This site on a bacterial rhodanese domain-containing protein posed a problem of mixed chemistry. A greasy helix lay beside a methionine-bearing loop, with charged groups nearby, so a binder had to cover hydrophobic surface without stranding polar atoms. All the structures, and every gain, loss or tie described here, were computed rather than measured.

Target sequence: MQAPPVHQRDFIMVFRNILPLVMNLESISTEELNGILAQENVHVFDMNDSSRWQQTHIPGAQNLDPNSISESDLNADKNSTLVFYCSNPMCRKAPNAAKKVKGMGFNDVRVLSAGITGWMSDGYEVEAA

Starting binder, a 78-residue miniprotein: NNLSPAERILVRGFGPMLFYMAGGTDPELARRIEEAVESEDPVEALIRLAREYLKPDDADDYIYILRLLMRIVRAAQQ

Folding the sequences together gives this model.
């Protein structure tokens, strides 16, 4: 595993939050998500395709199809913390899903902009199916 | 090239982001990105590289966001 140069890391960290900011969505850092991941009221949804989720995902993350999410798929009350992610900070699947889910009336919807790539790069554990 | 300071910051951020999205290990891509960032039309050069190196959906996301942010920055400089 190769860490990018200091200046490259600064650019990548700045760009992690651009998409949620432009879309008026709340974001969550990898550190913060790792700190709350075990809470019963936290639900993490992986927007990557099924084969990618099977290979690696954030512990406990459920794989959902970003194009067909229904309220029942979320299996969470409206005040639960719902976290959406896909592969990297440029991936639009997670912020698009988060925006749709906010429209369903969920009060605490966040995007992990780092995605599974940033999660792994930051050194956090993953699961496989 | 005739990029403003803000536009240059965007281009310099999107170069490393492309490399990272492509797997972060290809030295030929790293060299081509450096050339693209310093070229006469860095935005179009980065778009061509994204189409060449990224999966189609990833390239579409990269290109969309790059173009969107360039529009925003240019509008703010009116």
């Amino acid at each position: 595993m190769q860490a990018p140069p200091v200046h490259q890391r600064d650019f990548i960290m700045v760009f992690r939050n651009i998409l949620p900011l432009v879309m008026n969505l709340e974001s969550i850092s990898t550190e913060e998500l790792n700190g709350i991941l075990a809470q019963e009221n936290v639900h993490v949804f992986d927007m990557n395709d099924s084969s990618r989720w099977q290979q690696t995902h954030i512990p406990g993350a459920q794989n959902l199809d970003p194009n067909s999410i229904s309220e029942s798929d979320l299996n969470a009350d409206k005040n639960s913390t719902l976290v959406f992610y896909c592969s990297n900070p440029m991936c639009r699947k997670a912020p698009n899903a988060a925006k749709k889910v906010k429209g369903m009336g969920f009060n605490d919807v966040r995007v992990l902009s780092a995605g599974i790539t940033g999660w792994m790069s930051d050194g956090y554990e993953v699961e496989a199916a | 090239n005739n990029l403003s300071p803000a536009e240059r910051i965007l281009v310099r951020g999107f170069g490393p982001m492309l490399f990272y999205m492509a797997g972060g290990t290809d030295p030929e891509l790293a060299r081509r990105i450096e050339e693209a960032v310093e070229s006469e039309d860095p935005v179009e050069a980065l778009i061509r590289l994204a189409r060449e190196y990224l999966k189609p959906d990833d390239a579409d996301d990269y290109i969309y966001i790059l173009r969107l942010l360039m529009r925003i920055v240019r509008a703010a400089q009116q």

The starting design, which served as the first working design, met the target with helices 1 and 4. It covered the target's Ile12, Phe15, Ile18, Leu19 and Met90, and formed a salt bridge to Arg92. All mutations below were in the binder.

## Mutant 1: Met17Leu

Met17, in helix 1, rested against the target's Ile12 and Met90. Leucine was predicted to make the binder far less potent, and no reliable pose emerged. A shorter, branched chain may have been unable to span the target's helix and loop.

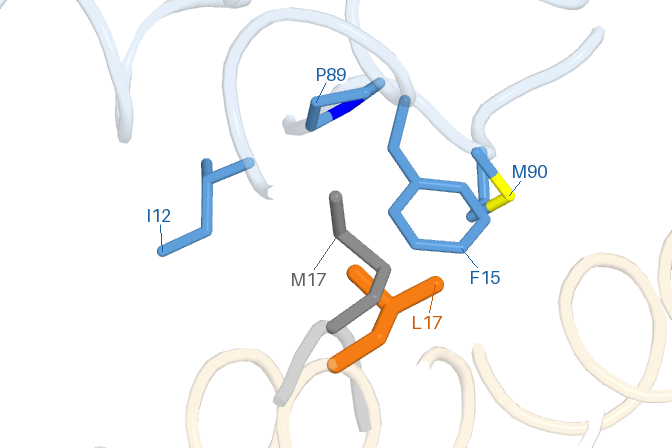
Met17Leu near target Ile12, Phe15, Pro89 and Met90, with the old side chain gray, the new one orange and target residues blue. In every panel, a dashed line is a polar contact in that particular model; some don't hold up in repeat predictions, and the text doesn't count them.

## Mutant 2: Pro16Ala and Met21Lys

In helix 1, Pro16 lay against the target's Gln8 and Met21 against its Met90. For predicted binding, the pair was a large step backward, leaving the pose uncertain. A charge beside Met90 could have been costly, but neither mutation was tested alone.

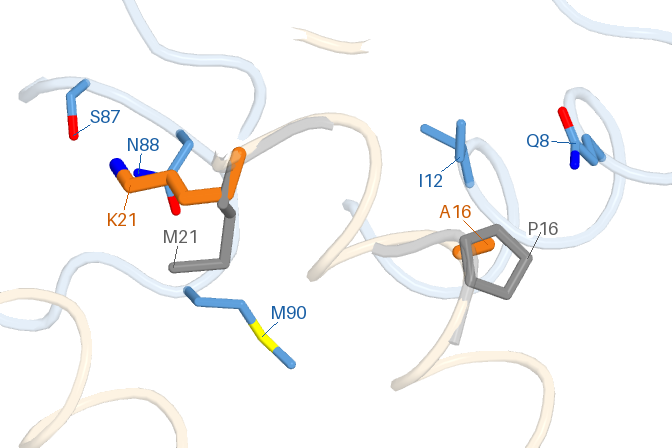
Pro16Ala and Met21Lys, overlaid on the earlier pose, near target Gln8, Ile12, Asn88 and Met90.

## Mutant 3: Phe14Val and Asp58Ala

Phe14 in helix 1 contacted the target's Phe15 and Met90, while Asp58 in helix 4 grazed its Asn88. The mutant's modelled grip was much looser, with no convincing placement. Losing the aromatic ring probably left a gap, though the lost carboxylate may also have mattered.

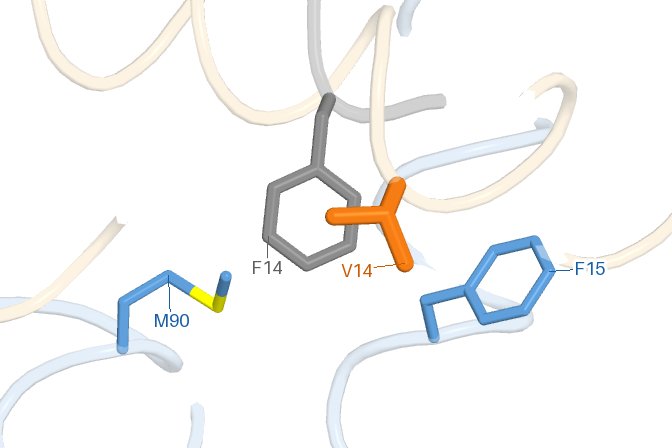
Phe14Val beside target Phe15 and Met90.

## Mutant 4: Leu10Phe

Leu10, early in helix 1, leaned on the target's Phe15. Adding phenylalanine was expected to weaken binding, and the complex could not be modelled with confidence. The rigid ring may have been too bulky there.

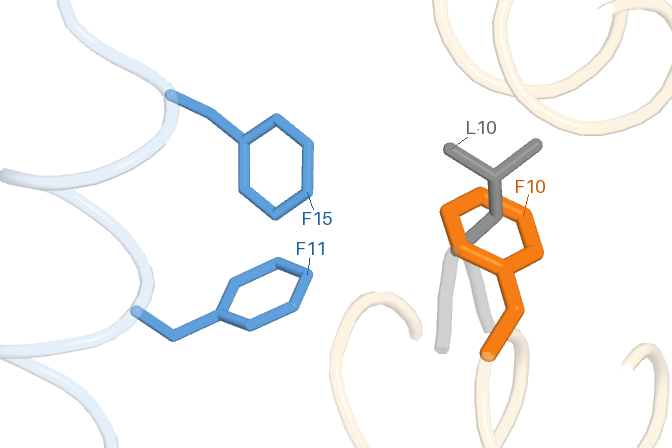
Leu10Phe beside target Phe11 and Phe15.

## Mutant 5: Asp57Asn

Asp57 in helix 4 only brushed the target's Lys93. The amide was predicted to lower potency and gave no dependable pose. So faint a contact explained little, although attraction between opposite charges can act at a distance.

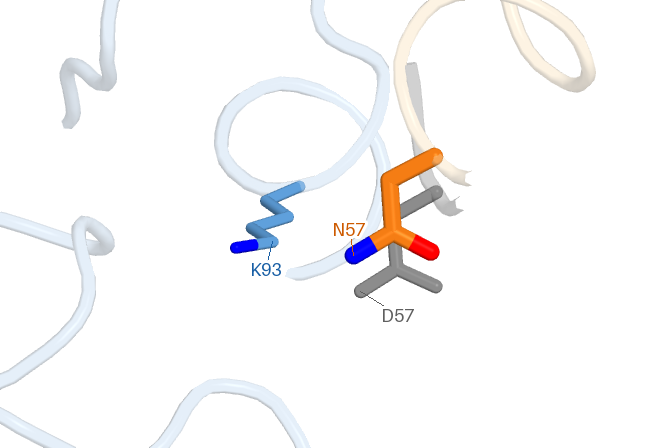
Asp57Asn near target Lys93.

## Mutant 6: Arg12Glu

Arg12 in helix 1 had no stable partner on the target. In computed binding, reversing its charge was neither a gain nor a loss, and it was not kept. Glu12 just reached the target's Phe11, and charge seemed unimportant at this position.

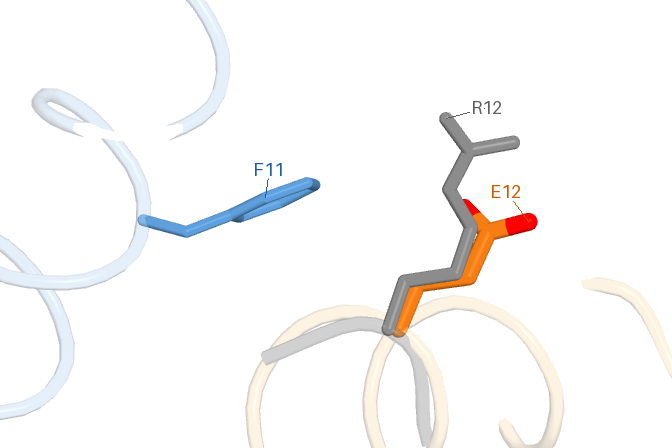
Arg12Glu near target Phe11.

## Mutant 7: Phe14Leu and Leu69Tyr

Phe14 bridged the target's Phe15 and Met90, and Leu69 in helix 4 met its Ile18. The predicted grip was far looser, with the binder's position unresolved. This again suggested a need for the ring at 14, but crowding by tyrosine could equally have been responsible.

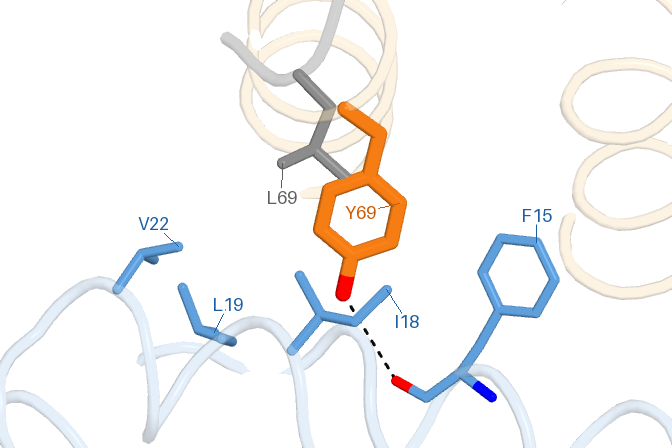
Leu69Tyr among target Phe15, Ile18, Leu19 and Val22.

## Mutant 8: Met21Asp and Leu68Lys

Met21 covered the target's Met90, and Leu68 in helix 4 skimmed its Val22. Together the mutations were expected to make binding much weaker, and no credible pose was found. Both mutants with a charge at 21 had fared badly, hinting that Met90 needed nonpolar cover, though each carried a second mutation.

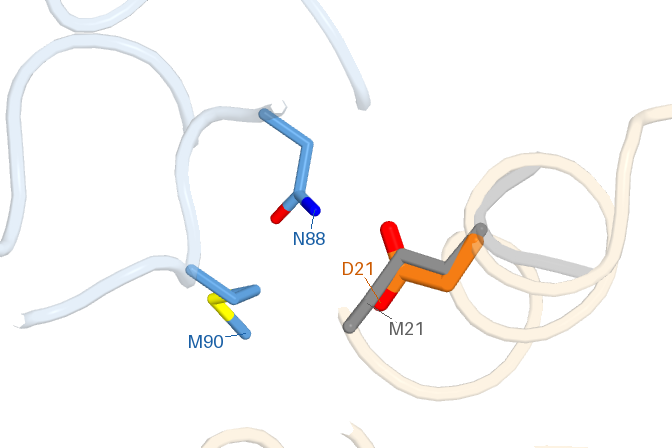
Met21Asp, overlaid on the earlier pose, near target Asn88 and Met90.

## Mutant 9: Ile65Asn

Ile65 in helix 4 sat against the target's Leu19 and Met90. Asparagine was predicted to render the binder more potent, and this became the working design. Asn65 kept both contacts and added a hydrogen bond to the Met90 backbone, probably satisfying a polar group that isoleucine could only cover. The binder shifted, bringing Phe14 onto the target's Phe11 and taking Tyr20 off its Ile12.

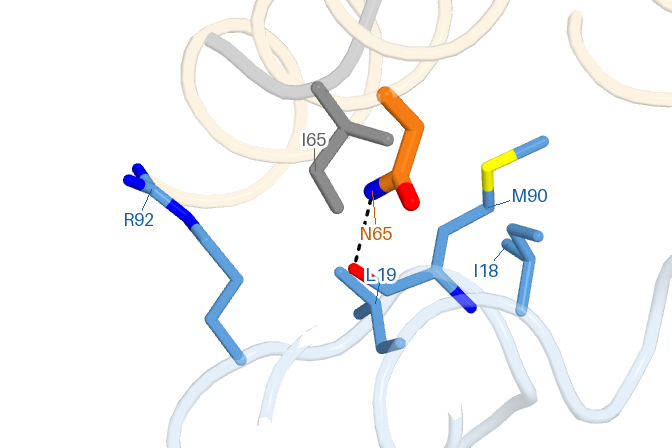
Ile65Asn among target Ile18, Leu19, Met90 and Arg92.

## Mutant 10: Leu10Val and Phe19Leu

In the new pose, Leu10 only grazed the target's Phe11, while Phe19, also in helix 1, rested on its Pro4. The pair was an improvement in predicted binding and was carried forward. Val10 lightly touched Phe15, the binder's Leu19 held no steady contact, and the pose moved again. Smaller side chains may have let the helix settle, but the contacts did not explain the gain.

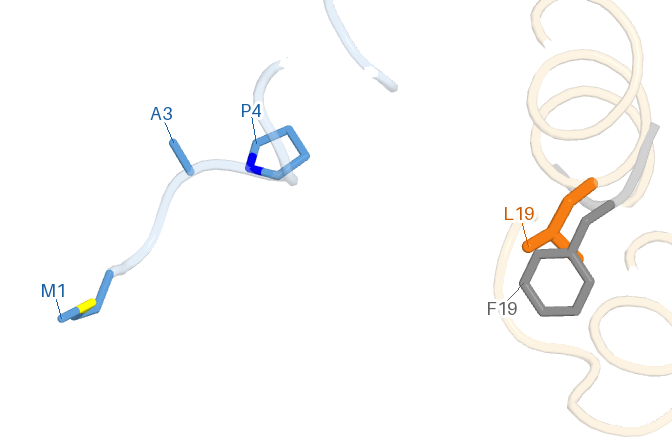
Phe19Leu near target Met1, Ala3 and Pro4.

## Mutant 11: Ile9Val

Ile9 in helix 1 lay at the fringe of the target's Phe15. With valine, the modelled grip was no tighter or looser, so isoleucine stayed. Val9 brushed Phe11 and Phe15, and the binder's Met21 picked up Asn88. The missing carbon was presumably too peripheral to matter.

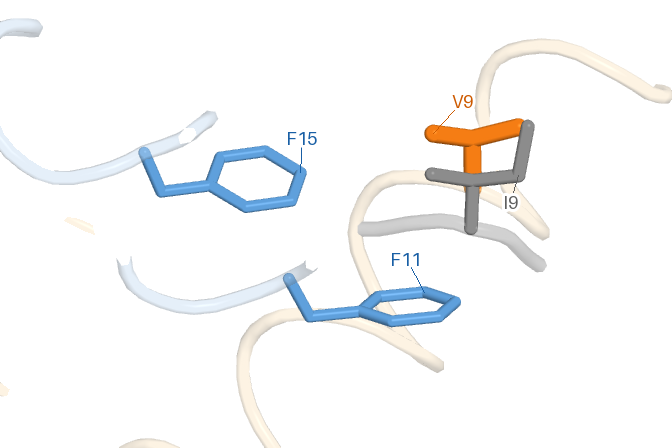
Ile9Val near target Phe11 and Phe15.

## Mutant 12: Met17Phe

Met17 still spanned the target's Ile12 and Met90. Phenylalanine here was expected to weaken binding, and was dropped. The ring reached the same partners, so the contacts alone gave no explanation. With leucine also disfavored, methionine's slender, flexible chain seemed the best fit of the three.

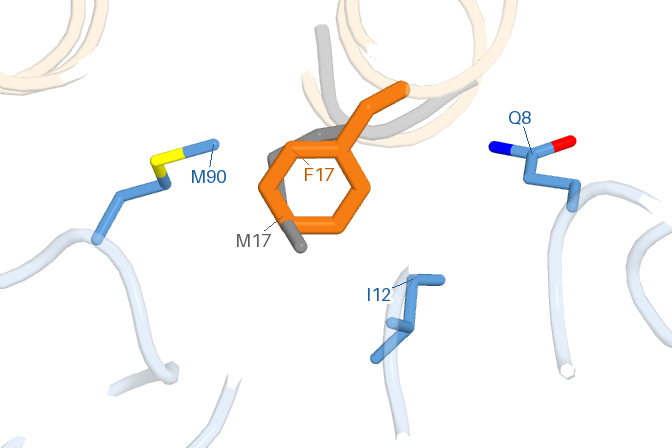
Met17Phe near target Gln8, Ile12 and Met90.

## Mutant 13: Leu68Glu

Leu68 made only glancing contact with the target's Leu19 and Val22. Glutamate was predicted to raise potency and entered the working design. It found no lasting partner, but the binder's Asn65 now lay against Arg92, while Leu69 left Phe15. Perhaps this edge position suited a water-loving residue, or the negative charge complemented the target's nearby basic groups.

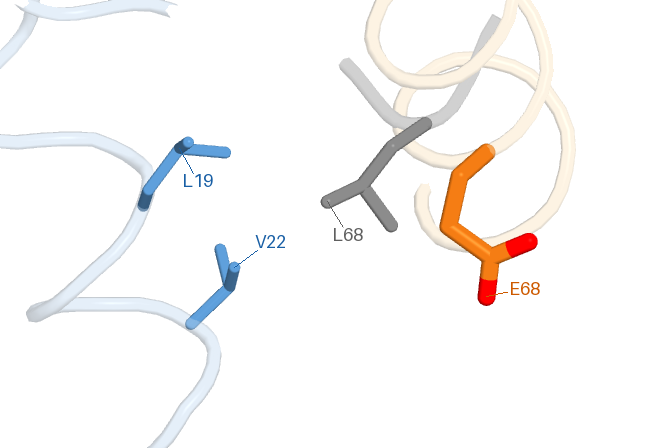
Leu68Glu near target Leu19 and Val22.

## Mutant 14: Val10Leu and Pro16Ala

Val10 scarcely reached the target's Phe15, and Pro16 by now had no regular contact. In computed binding the pair was a step forward, and both were kept. The restored Leu10 pressed on Phe15, and Ala16 nestled against Val6 and Phe11. The binder's Met17 also reached the target's Arg16, to which Tyr20 formed a hydrogen bond. Closer packing along helix 1 probably helped, though the credit could not be divided. Alanine's presence here made Met21Lys the likelier culprit in mutant 2.

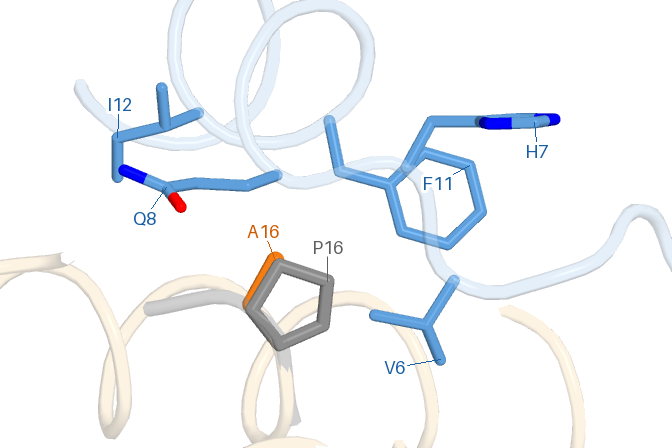
Pro16Ala, with the old binder overlaid on the new pose, near target Val6, Gln8, Phe11 and Ile12.

## Mutant 15: Ala16Leu and Asn65Ile

Ala16 touched the target's Val6 and Phe11, while Asn65 contacted its Leu19, Met90 and Arg92 and bonded to the Met90 backbone. The mutant's predicted grip was far looser. Leu16 lost Val6, and Ile65 lost Arg92 and the hydrogen bond. The binder moved, and although Asp61 gained a bond to the Arg92 backbone, Met17 and Tyr20 left Arg16, and Tyr20 left Pro89. This fitted the earlier preference for asparagine, though leucine's bulk may have contributed.

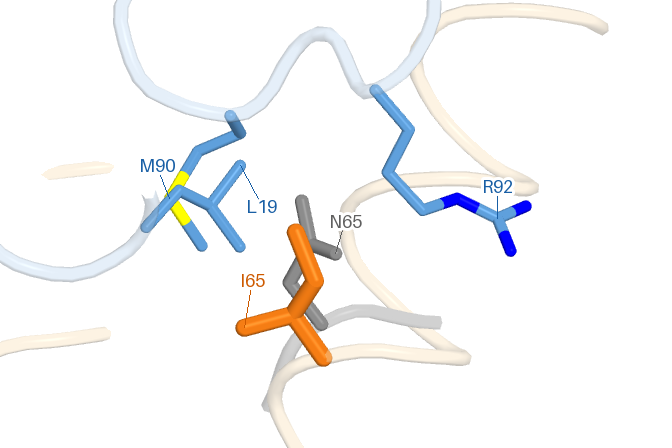
Asn65Ile among target Leu19, Met90 and Arg92.

## Mutant 16: Arg8Lys

Arg8 in helix 1 had no persistent target contact. Lysine was expected to make no difference to binding and was not adopted. It grazed the target's Ala3, and the binder's Leu69 gained Val22. Exchanging positive side chains at the periphery apparently changed little.

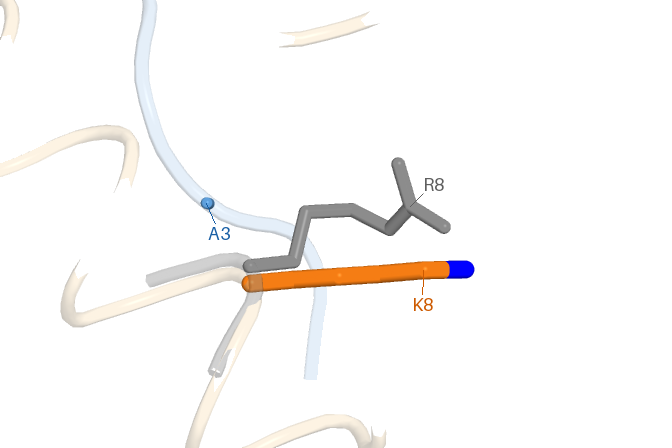
Arg8Lys near target Ala3.

## Mutant 17: Gly13Tyr

Gly13 in helix 1 was in light contact with the target's Phe11 and Phe15. Tyrosine was predicted to leave the binder about equally potent, so glycine remained. Tyr13 lay against Phe15 and Ile18 and hydrogen-bonded to the Phe15 backbone, but the pose shifted, pulling Leu10 and Phe14 off Phe15, and Met17 off Ile12. The new contacts seemed merely to replace old ones.

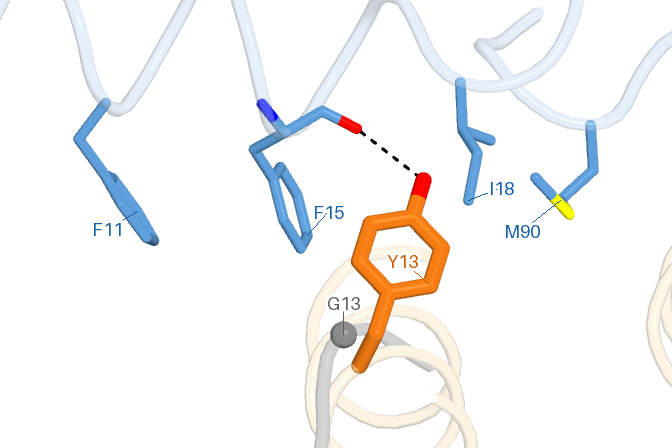
Gly13Tyr among target Phe11, Phe15, Ile18 and Met90.

## Mutant 18: Tyr62Phe and Tyr64Trp

In helix 4, Tyr62 skimmed the target's Met90 and Tyr64 lay along its Arg92. For modelled binding, the pair was a major setback. Phe62 had no steady contact, and Trp64 stayed on Arg92, but the binder was displaced: Leu10 lost Phe15, and Met17 lost Arg16 and Pro89. Either the larger ring or the missing hydroxyls could have unseated helix 1.

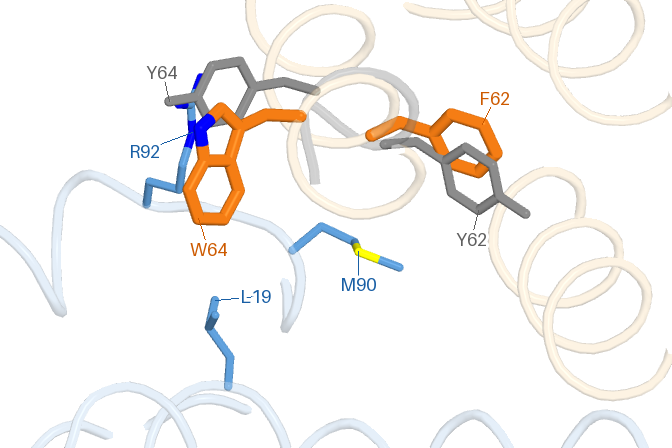
Tyr62Phe and Tyr64Trp near target Leu19, Met90 and Arg92.

## The final design

The best design overall was mutant 14, which differed from the start by Pro16Ala, Phe19Leu, Ile65Asn and Leu68Glu. It was predicted to bind far better, with a confidently modelled interface.

Final binder: NNLSPAERILVRGFGAMLLYMAGGTDPELARRIEEAVESEDPVEALIRLAREYLKPDDADDYIYNLRELMRIVRAAQQ

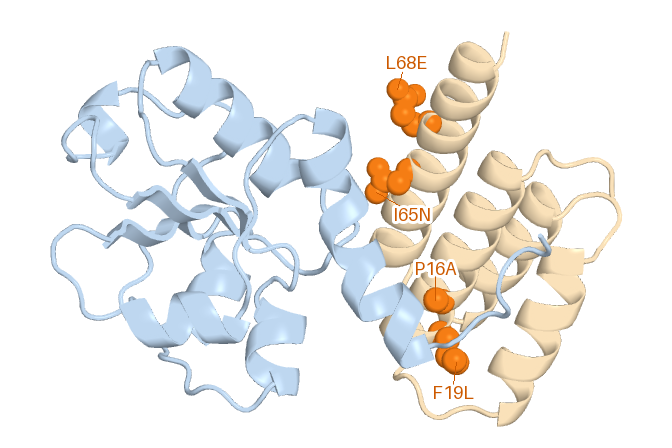
The final complex, with the target pale blue, the binder pale orange and side chains that differ from the start as orange spheres.

The predictions favored a nonpolar core on helix 1, with Leu10 and Phe14 on the target's Phe15, and Phe14, Met17 and Met21 around its Met90. Flexible methionine was preferred at 17, where it also reached Ile12, Phe15, Arg16 and Pro89. Small Ala16 fitted against Val6 and Phe11, and Tyr20 supplied a hydrogen bond to Arg16.

On helix 4, they favored more polar chemistry. The clearest case was Asn65, a small amide bonded to the Met90 backbone. Asp61 and Tyr64 engaged the target's Arg92, Asp58 bonded to Asn88, and Leu69 covered Ile18. Acidic residues were preferred at the edge positions 57 and 68.

The predictions argued against phenylalanine at 10 or 17, leucine at 17 and isoleucine at 65. On the weaker evidence of paired mutations, they also discouraged a smaller residue at 14, a charge at 21, and extra bulk at 16, 64 or 69.